Single swaps in a minibinder against an Anaerolineae pyridoxamine 5'-phosphate oxidase domain protein

The binder covers a largely nonpolar stretch of the target's strands, bordered by loops and helices that carry aromatic and positively charged side chains. The target is a pyridoxamine 5'-phosphate oxidase N-terminal domain-containing protein from Anaerolineae, and the sequence shown may be one domain of it. The 63-residue minibinder meets it with an acidic N-terminal loop and its first two helices.

Target sequence: MPTLPDSFRDLLLPETRAFVVLHTQSEDGDPLLTPMWFSMEDDTLLLNSTPTTRKHKNILANPHIRCLIFDPGNMYRYLDITGTVVDITQQGANLHNQLLAQKYDWDDGTFGENRLIYRVRIDRAKGIE

Starting binder sequence: NEEENDDVNDPEVRAIAIQMLRLFAKHLKSQGVSKEEIRKRLEAMPALFGYSPELVDAVDDAI

Here is the predicted structure of the unmutated complex.
Amino acid sequence: MPTLPDSFRDLLLPETRAFVVLHTQSEDGDPLLTPMWFSMEDDTLLLNSTPTTRKHKNILANPHIRCLIFDPGNMYRYLDITGTVVDITQQGANLHNQLLAQKYDWDDGTFGENRLIYRVRIDRAKGIE
Amino acid sequence: NEEENDDVNDPEVRAIAIQMLRLFAKHLKSQGVSKEEIRKRLEAMPALFGYSPELVDAVDDAI
């Protein structure tokens, strides 16, 4: 992971339960903002979704994405992350989705089958406050 | 889904947006922010994803 501002590392901790606003774009360049849950696997940001969503199609067309990770107590404080989706896998994705539901206190809120993990390499990270 | 603005019609996206509002509400409440002020701050957020301010009604129990 490139330079991550030390004073913003708390937003990546599981107990902080920060949320992601994911920006993707279509092959025509149309932007899409999507609320997402996330987790960290070492320096890799993990997202979870299904192949039938608009965000999935956008990522296939353009794997370069942007993520804002917001402080749940202060919406003006966030990490602005530029990333690249470097892997998309079904392996372990149903379990990952269940773990995200537990992290965010979503009572059995897992949705559907055919889950995918999107592994995002963080290319740039900037703290904003 | 292949619908226009498919994220607003996706039940998972709506559920995540509601839980984000819930977590923000719980945090503000723990800081002693009044119910009226919590609702006011939360009502500005749903439009980011194409929802109306009435989405906040789904988390009234947390305010």

All structures and effects on binding are a prediction model's presumably reasonable guesses, not measurements. Each variant is made from and compared with the parent, the best design so far, which is initially the starting binder.

E2Q removes the charge from a binder loop residue that forms a salt bridge with target K57. The variant is predicted to bind about as strongly as the parent. Q2 has no lasting contact with the target, which suggests that the salt bridge contributes little.

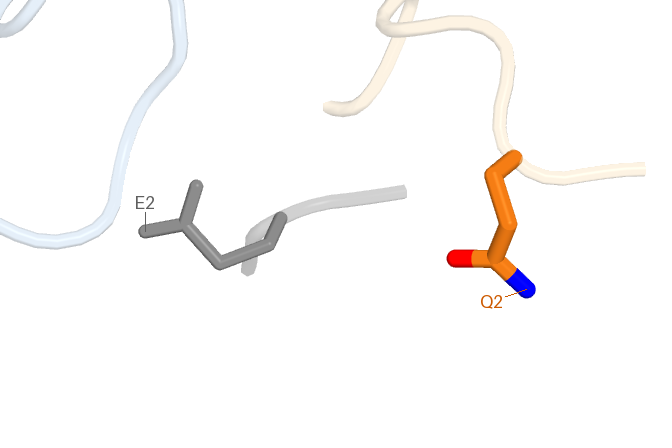
E2Q with the old binder laid onto the new pose, the old side chain gray and the new one orange; target residues, blue in close-ups, are too distant to be drawn here. Dashes in these pictures mark polar contacts in a single prediction; the discussion ignores those that don't recur across predictions.

Q19L, in binder helix 1, replaces a glutamine that rests against target W37 and W106 and hydrogen bonds to the backbone of target Y104. Relative to the parent, the predicted association is essentially unchanged. L19 retains only the contact with W37, so the hydrogen bond seems dispensable in this parent.

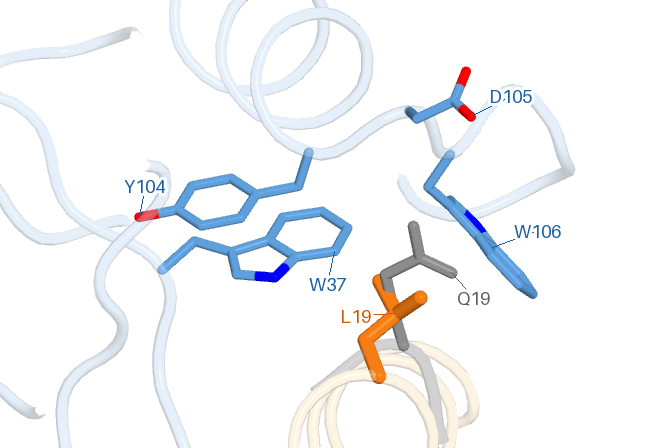
Q19L with target W37, Y104, D105 and W106.

Q31K places a positive charge farther along helix 1, where the glutamine grazes target G73. The computed verdict on binding is neutral. K31 finds no regular partner on the target, and the original contact is probably too slight to be missed.

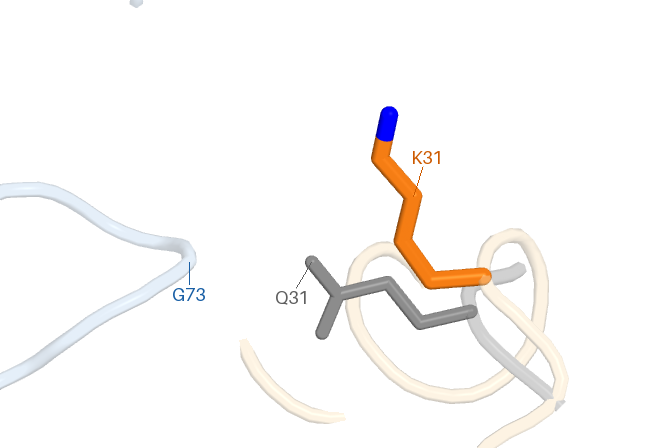
Q31K beside target G73.

D6Q neutralizes a binder loop aspartate that brushes target R54. This variant is expected to bind the target about the same as the parent. Q6 lightly touches target L32 and R54, while binder D7 gains contact with target T53 and binder P11 with target F111. These peripheral additions apparently count for little.

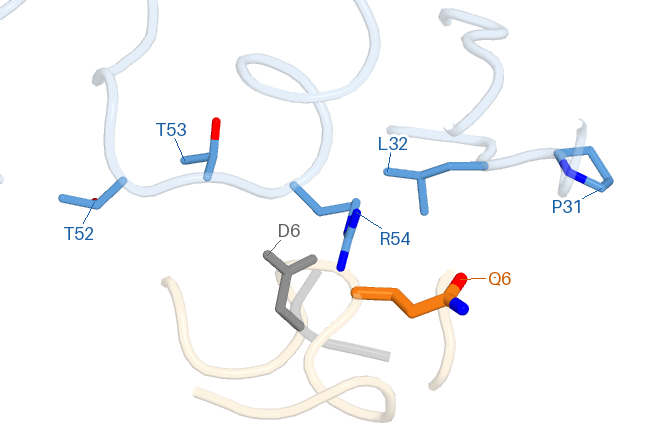
D6Q with target P31, L32, T52, T53 and R54.

P11V replaces a helix 1 proline in marginal contact with target F111. The modelled complex is about as tight as the parent's. V11 sits more fully against F111, and binder F24 reaches target G73, but neither addition appears sufficient to matter.

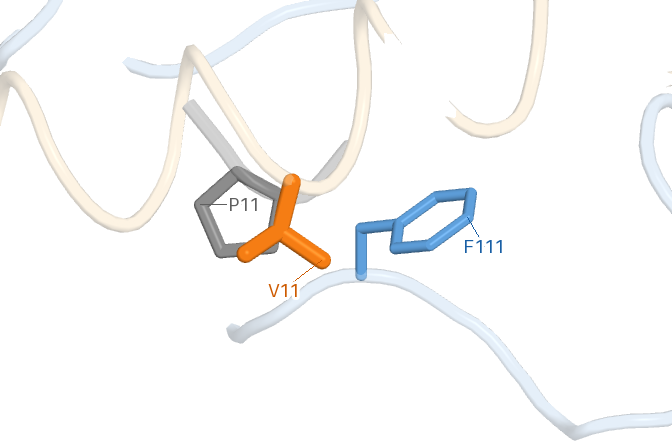
P11V beside target F111.

M20V shortens a helix 1 side chain that lies against target F19 and P35, both on strands. The binder carrying it is predicted to underperform the parent, and the swap is discarded. V20 still touches F19 but loses P35, and binder F49 loses target T34. A short, branched valine probably cannot fill this nonpolar surface as a long, flexible methionine does, and it is also less suited to a helix.

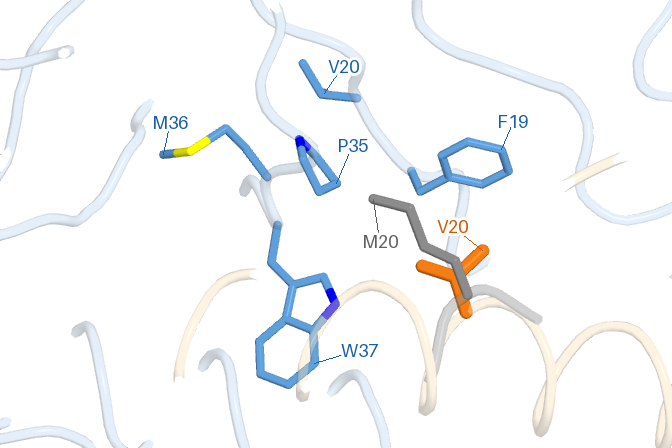
M20V with target F19, V20, P35, M36 and W37.

Q19G removes the binder side chain that contacts target W37, W106 and the Y104 backbone. The variant is expected to bind with much the same strength as the parent. G19 makes no persistent contact, while binder D7 picks up target T53. Together with Q19L, this suggests that the starting binder depends little on this glutamine.

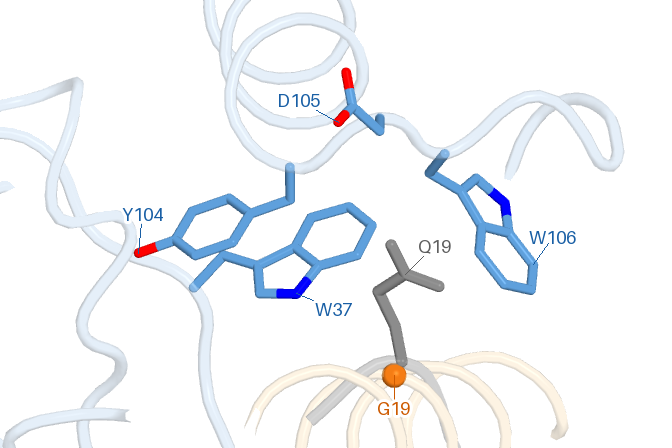
Q19G with target W37, Y104, D105 and W106.

E2S puts a small polar residue in place of the binder glutamate paired with target K57. The swap leaves the computed association about where it was. S2 does not engage the target, but binder D6 forms a salt bridge with target R54 and binder I16 meets target F111. As with E2Q, the pairing with K57 looks expendable.

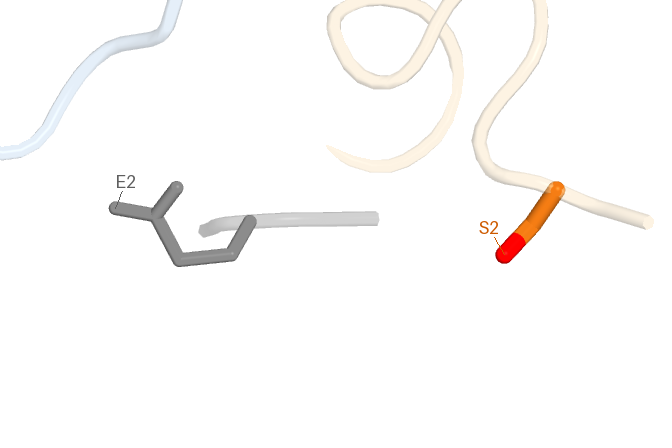
E2S with the old binder laid onto the new pose and no target residue near enough to draw.

E4V makes a binder loop position nonpolar where the glutamate has no consistent target contact. The predicted effect on binding is neutral. V4 leans against target R54 and K57, but such flexible, charged side chains probably offer a valine little shelter from water.

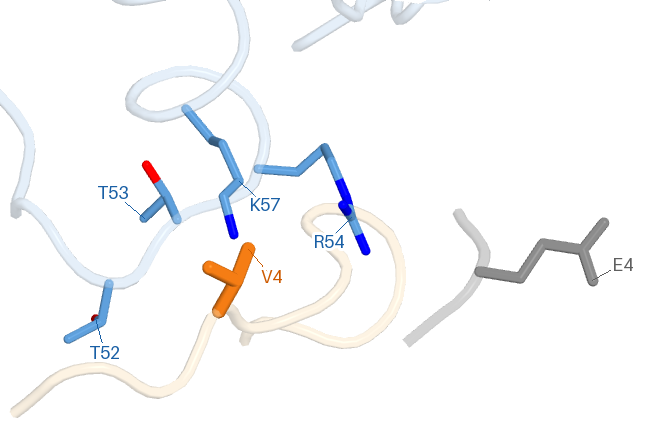
E4V with target T52, T53, R54 and K57, the old binder laid onto the new pose.

F49V, in binder helix 2, removes an aromatic ring that covers target V21, L33, T34 and P35. The variant is modelled to bind about as well as the parent. V49 keeps V21 and P35, which implies that the ring's reach to L33 and T34 is not essential.

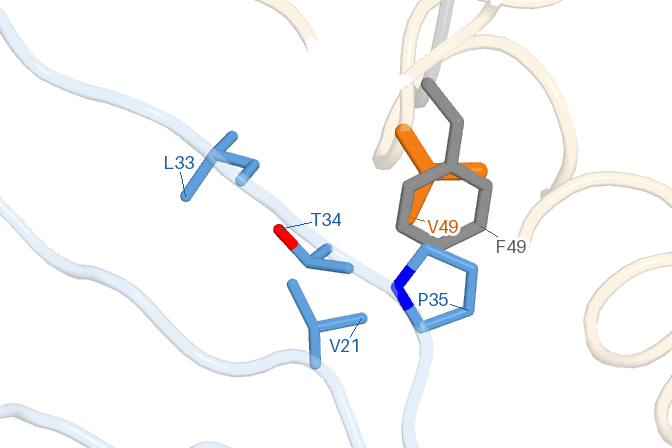
F49V with target V21, L33, T34 and P35.

A17M enlarges a helix 1 alanine that only just reaches target P35. The resulting complex is predicted to hold together about as tightly as the parent's. M17 has no stable contact with the target, so the larger nonpolar side chain seems to be accommodated without adding anything.

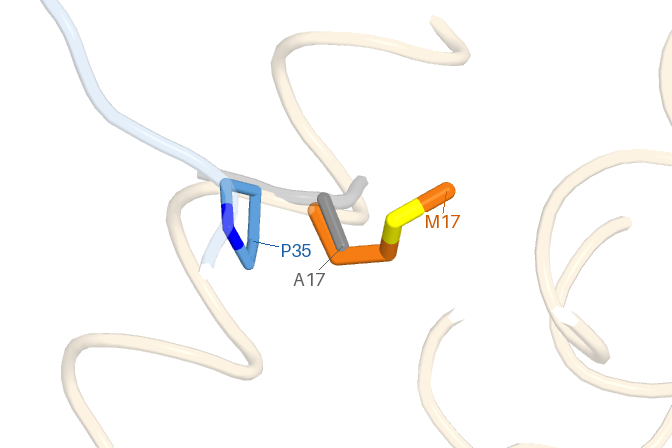
A17M beside target P35.

Q31V introduces a branched nonpolar residue where the binder glutamine skims target G73. This binder roughly matches the parent in predicted binding. V31 does not settle against the target, and the similar result with lysine suggests that the position lies outside the working interface.

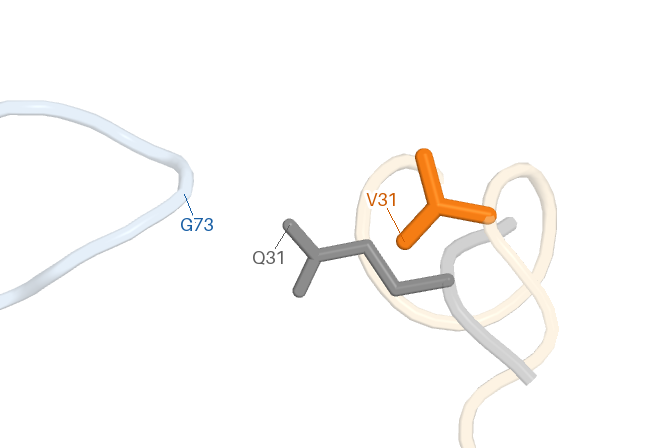
Q31V beside target G73.

F49M exchanges the helix 2 ring over target V21, L33, T34 and P35 for a flexible nonpolar chain. The variant is predicted to bind more strongly, and it replaces the starting binder as the parent. M49 itself touches only P35, but binder F24 gains target G73 and N74, and binder A44 gains target M75. Since valine is neutral here, removing the ring is not a sufficient explanation. Methionine may let the helices settle closer to the target loop bearing M75, although the contacts do not establish this.

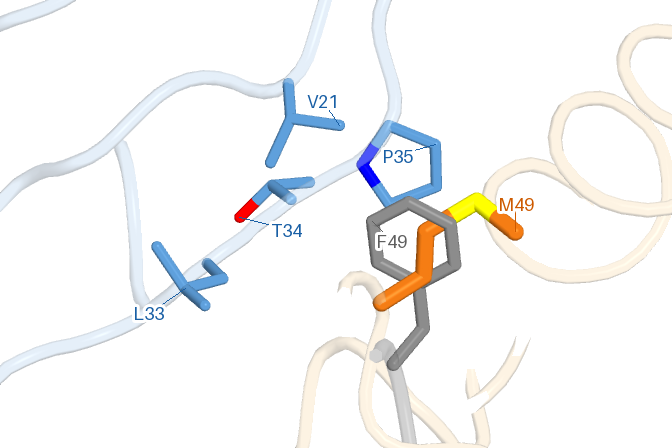
F49M with target V21, L33, T34 and P35.

E12P, made on the F49M parent, replaces a glutamate early in helix 1 that touches target F111 and forms a salt bridge with target R115. Relative to the parent, the swap weakens the predicted association and is not kept. P12 contacts target W37 and F111, and the binder shifts on the target. Binder D10 takes over the bridge to R115, binder P11 meets F111, and binder A15 moves from F111 to W37. Farther along, binder Q19 loses a hydrogen bond to the target D105 backbone and binder L23 loses target Y104. A proline directly after P11 may distort the start of the helix, at a cost that the new contacts do not repay.

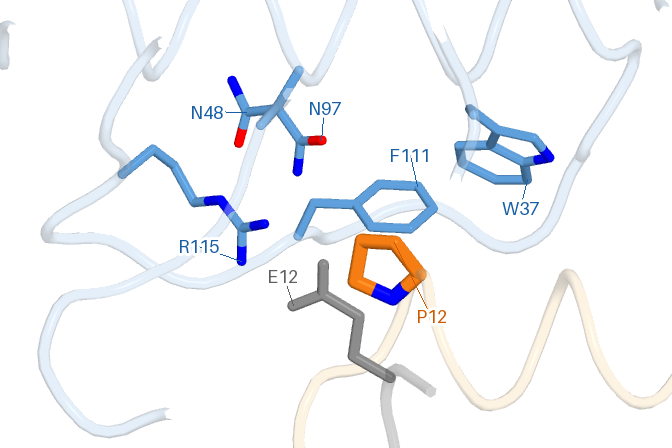
E12P with target W37, N48, N97, F111 and R115.

F24H puts a polar ring in helix 1, where phenylalanine lies along target P72, G73 and N74. The modelled verdict on binding is neutral. H24 stays against P72 and G73 and hydrogen bonds to the P72 backbone, while binder M20 gains target V20. This target loop seems to accept either ring, perhaps trading some nonpolar contact for the hydrogen bond.

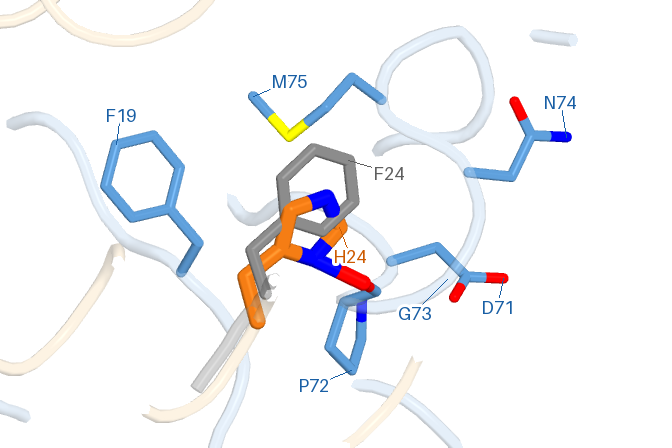
F24H with target F19 and the loop from D71 to M75.

A17E introduces a negative charge at the helix 1 alanine, which in this parent sits against target P35. The variant is expected to bind far worse, and the swap is discarded. E17 still touches P35, but binder V13 loses target T34 and binder F24 loses target N74. Methionine is tolerated here, albeit in the earlier parent, so charge is a likelier cause than size. A carboxylate beside the proline ring would give up water without gaining a polar partner.

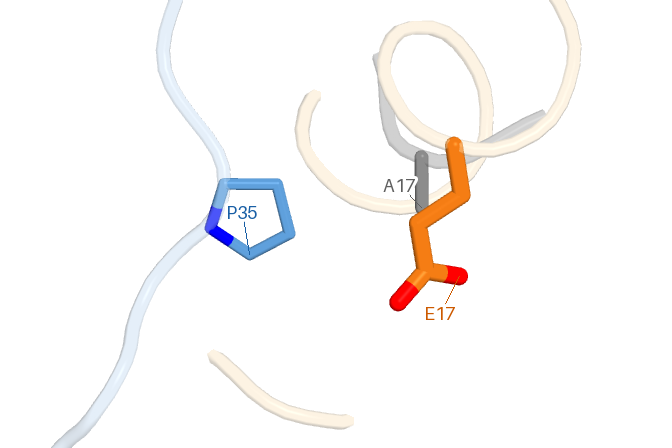
A17E beside target P35.

D7E lengthens a binder loop aspartate that, in this parent, rests against target R54, hydrogen bonds to the backbone of target R54 and K55, and forms a salt bridge with K55. The computed complex is about as tight as the parent's. E7 preserves all of these interactions and adds target L32, while binder F24 loses target N74. Either acid appears to suit this basic site.

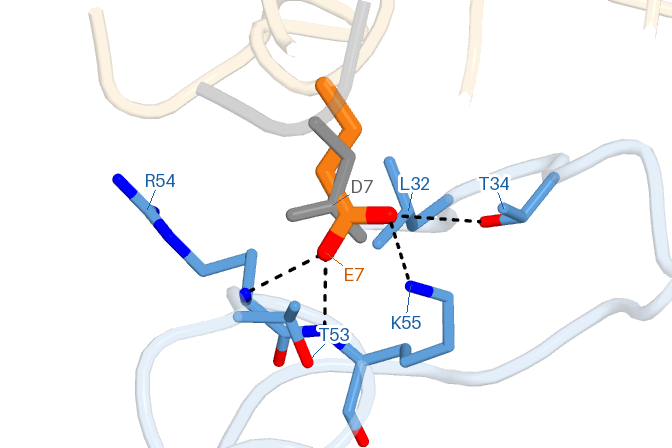
D7E with target L32, T34, T53, R54 and K55.

L23R puts a long, positively charged side chain in place of a helix 1 leucine that contacts target Y104. The binder carrying it is predicted to outperform the parent by a large margin, and it becomes the new parent. R23 lies against target F19 and hydrogen bonds to the Y104 backbone, despite the like charge of target R17 nearby. Binder Q19 gains contact with target F19 and a hydrogen bond to target W37, and binder M20 gains target V21. In exchange, Q19 gives up target W106 and its bond to the target D105 backbone, and binder F24 loses target G73. Arginine probably suits the site because its stem can lie on an aromatic ring while its tip reaches a backbone carbonyl, though the rearranged neighbors may also contribute.

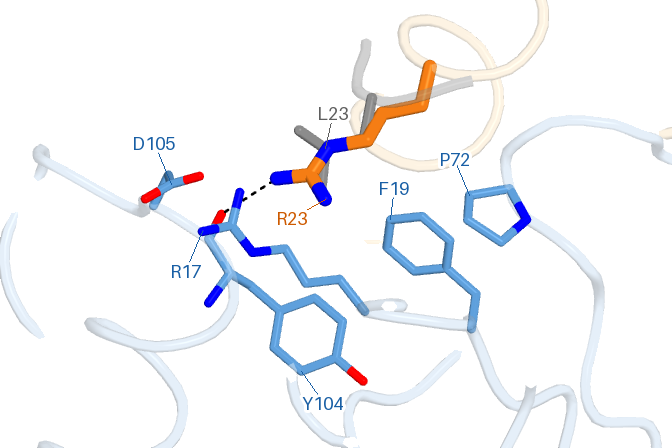
L23R with target R17, F19, P72, Y104 and D105.

The best design overall is L23R+F49M. It is predicted to bind far better than the starting binder, and its interface is modelled with confidence.

Final binder sequence: NEEENDDVNDPEVRAIAIQMLRRFAKHLKSQGVSKEEIRKRLEAMPALMGYSPELVDAVDDAI

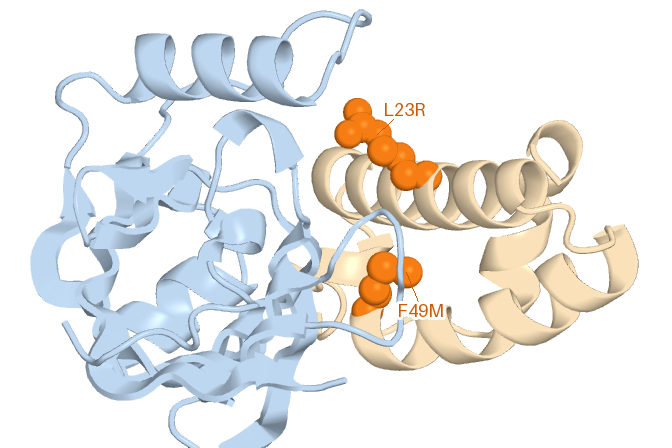
The whole final complex, with the target pale blue, the binder pale orange and the side chains of L23R+F49M as orange spheres.

The predictions favor a binder whose first helix carries the interface with a mostly nonpolar face. Binder V13, I16 and A17 gather around target P35, binder A15 meets target W106 and F111, and binder M20 covers target F19, V21 and F70. The roles of V13, A15 and I16 rest on contacts alone, as they are not varied. Position 20 does better with a long nonpolar side chain than with valine, and position 17 appears to need an uncharged one. In helix 2, methionine is favored at position 49 over phenylalanine or valine, even though it touches less of the target.

Around this core, the predictions favor arginine at binder position 23, reaching the target Y104 backbone, and glutamate over proline at position 12, facing target R115. Either acid serves at position 7 beside target K55, and either phenylalanine or histidine at position 24 beside target P72. The swaps tried at binder positions 2, 4, 6, 11, 19 and 31 make little difference, although all are tested only in the starting binder, and Q19 has different partners in the final design. The changes to avoid are valine at position 20, proline at position 12 and, above all, a negative charge at position 17 against target P35.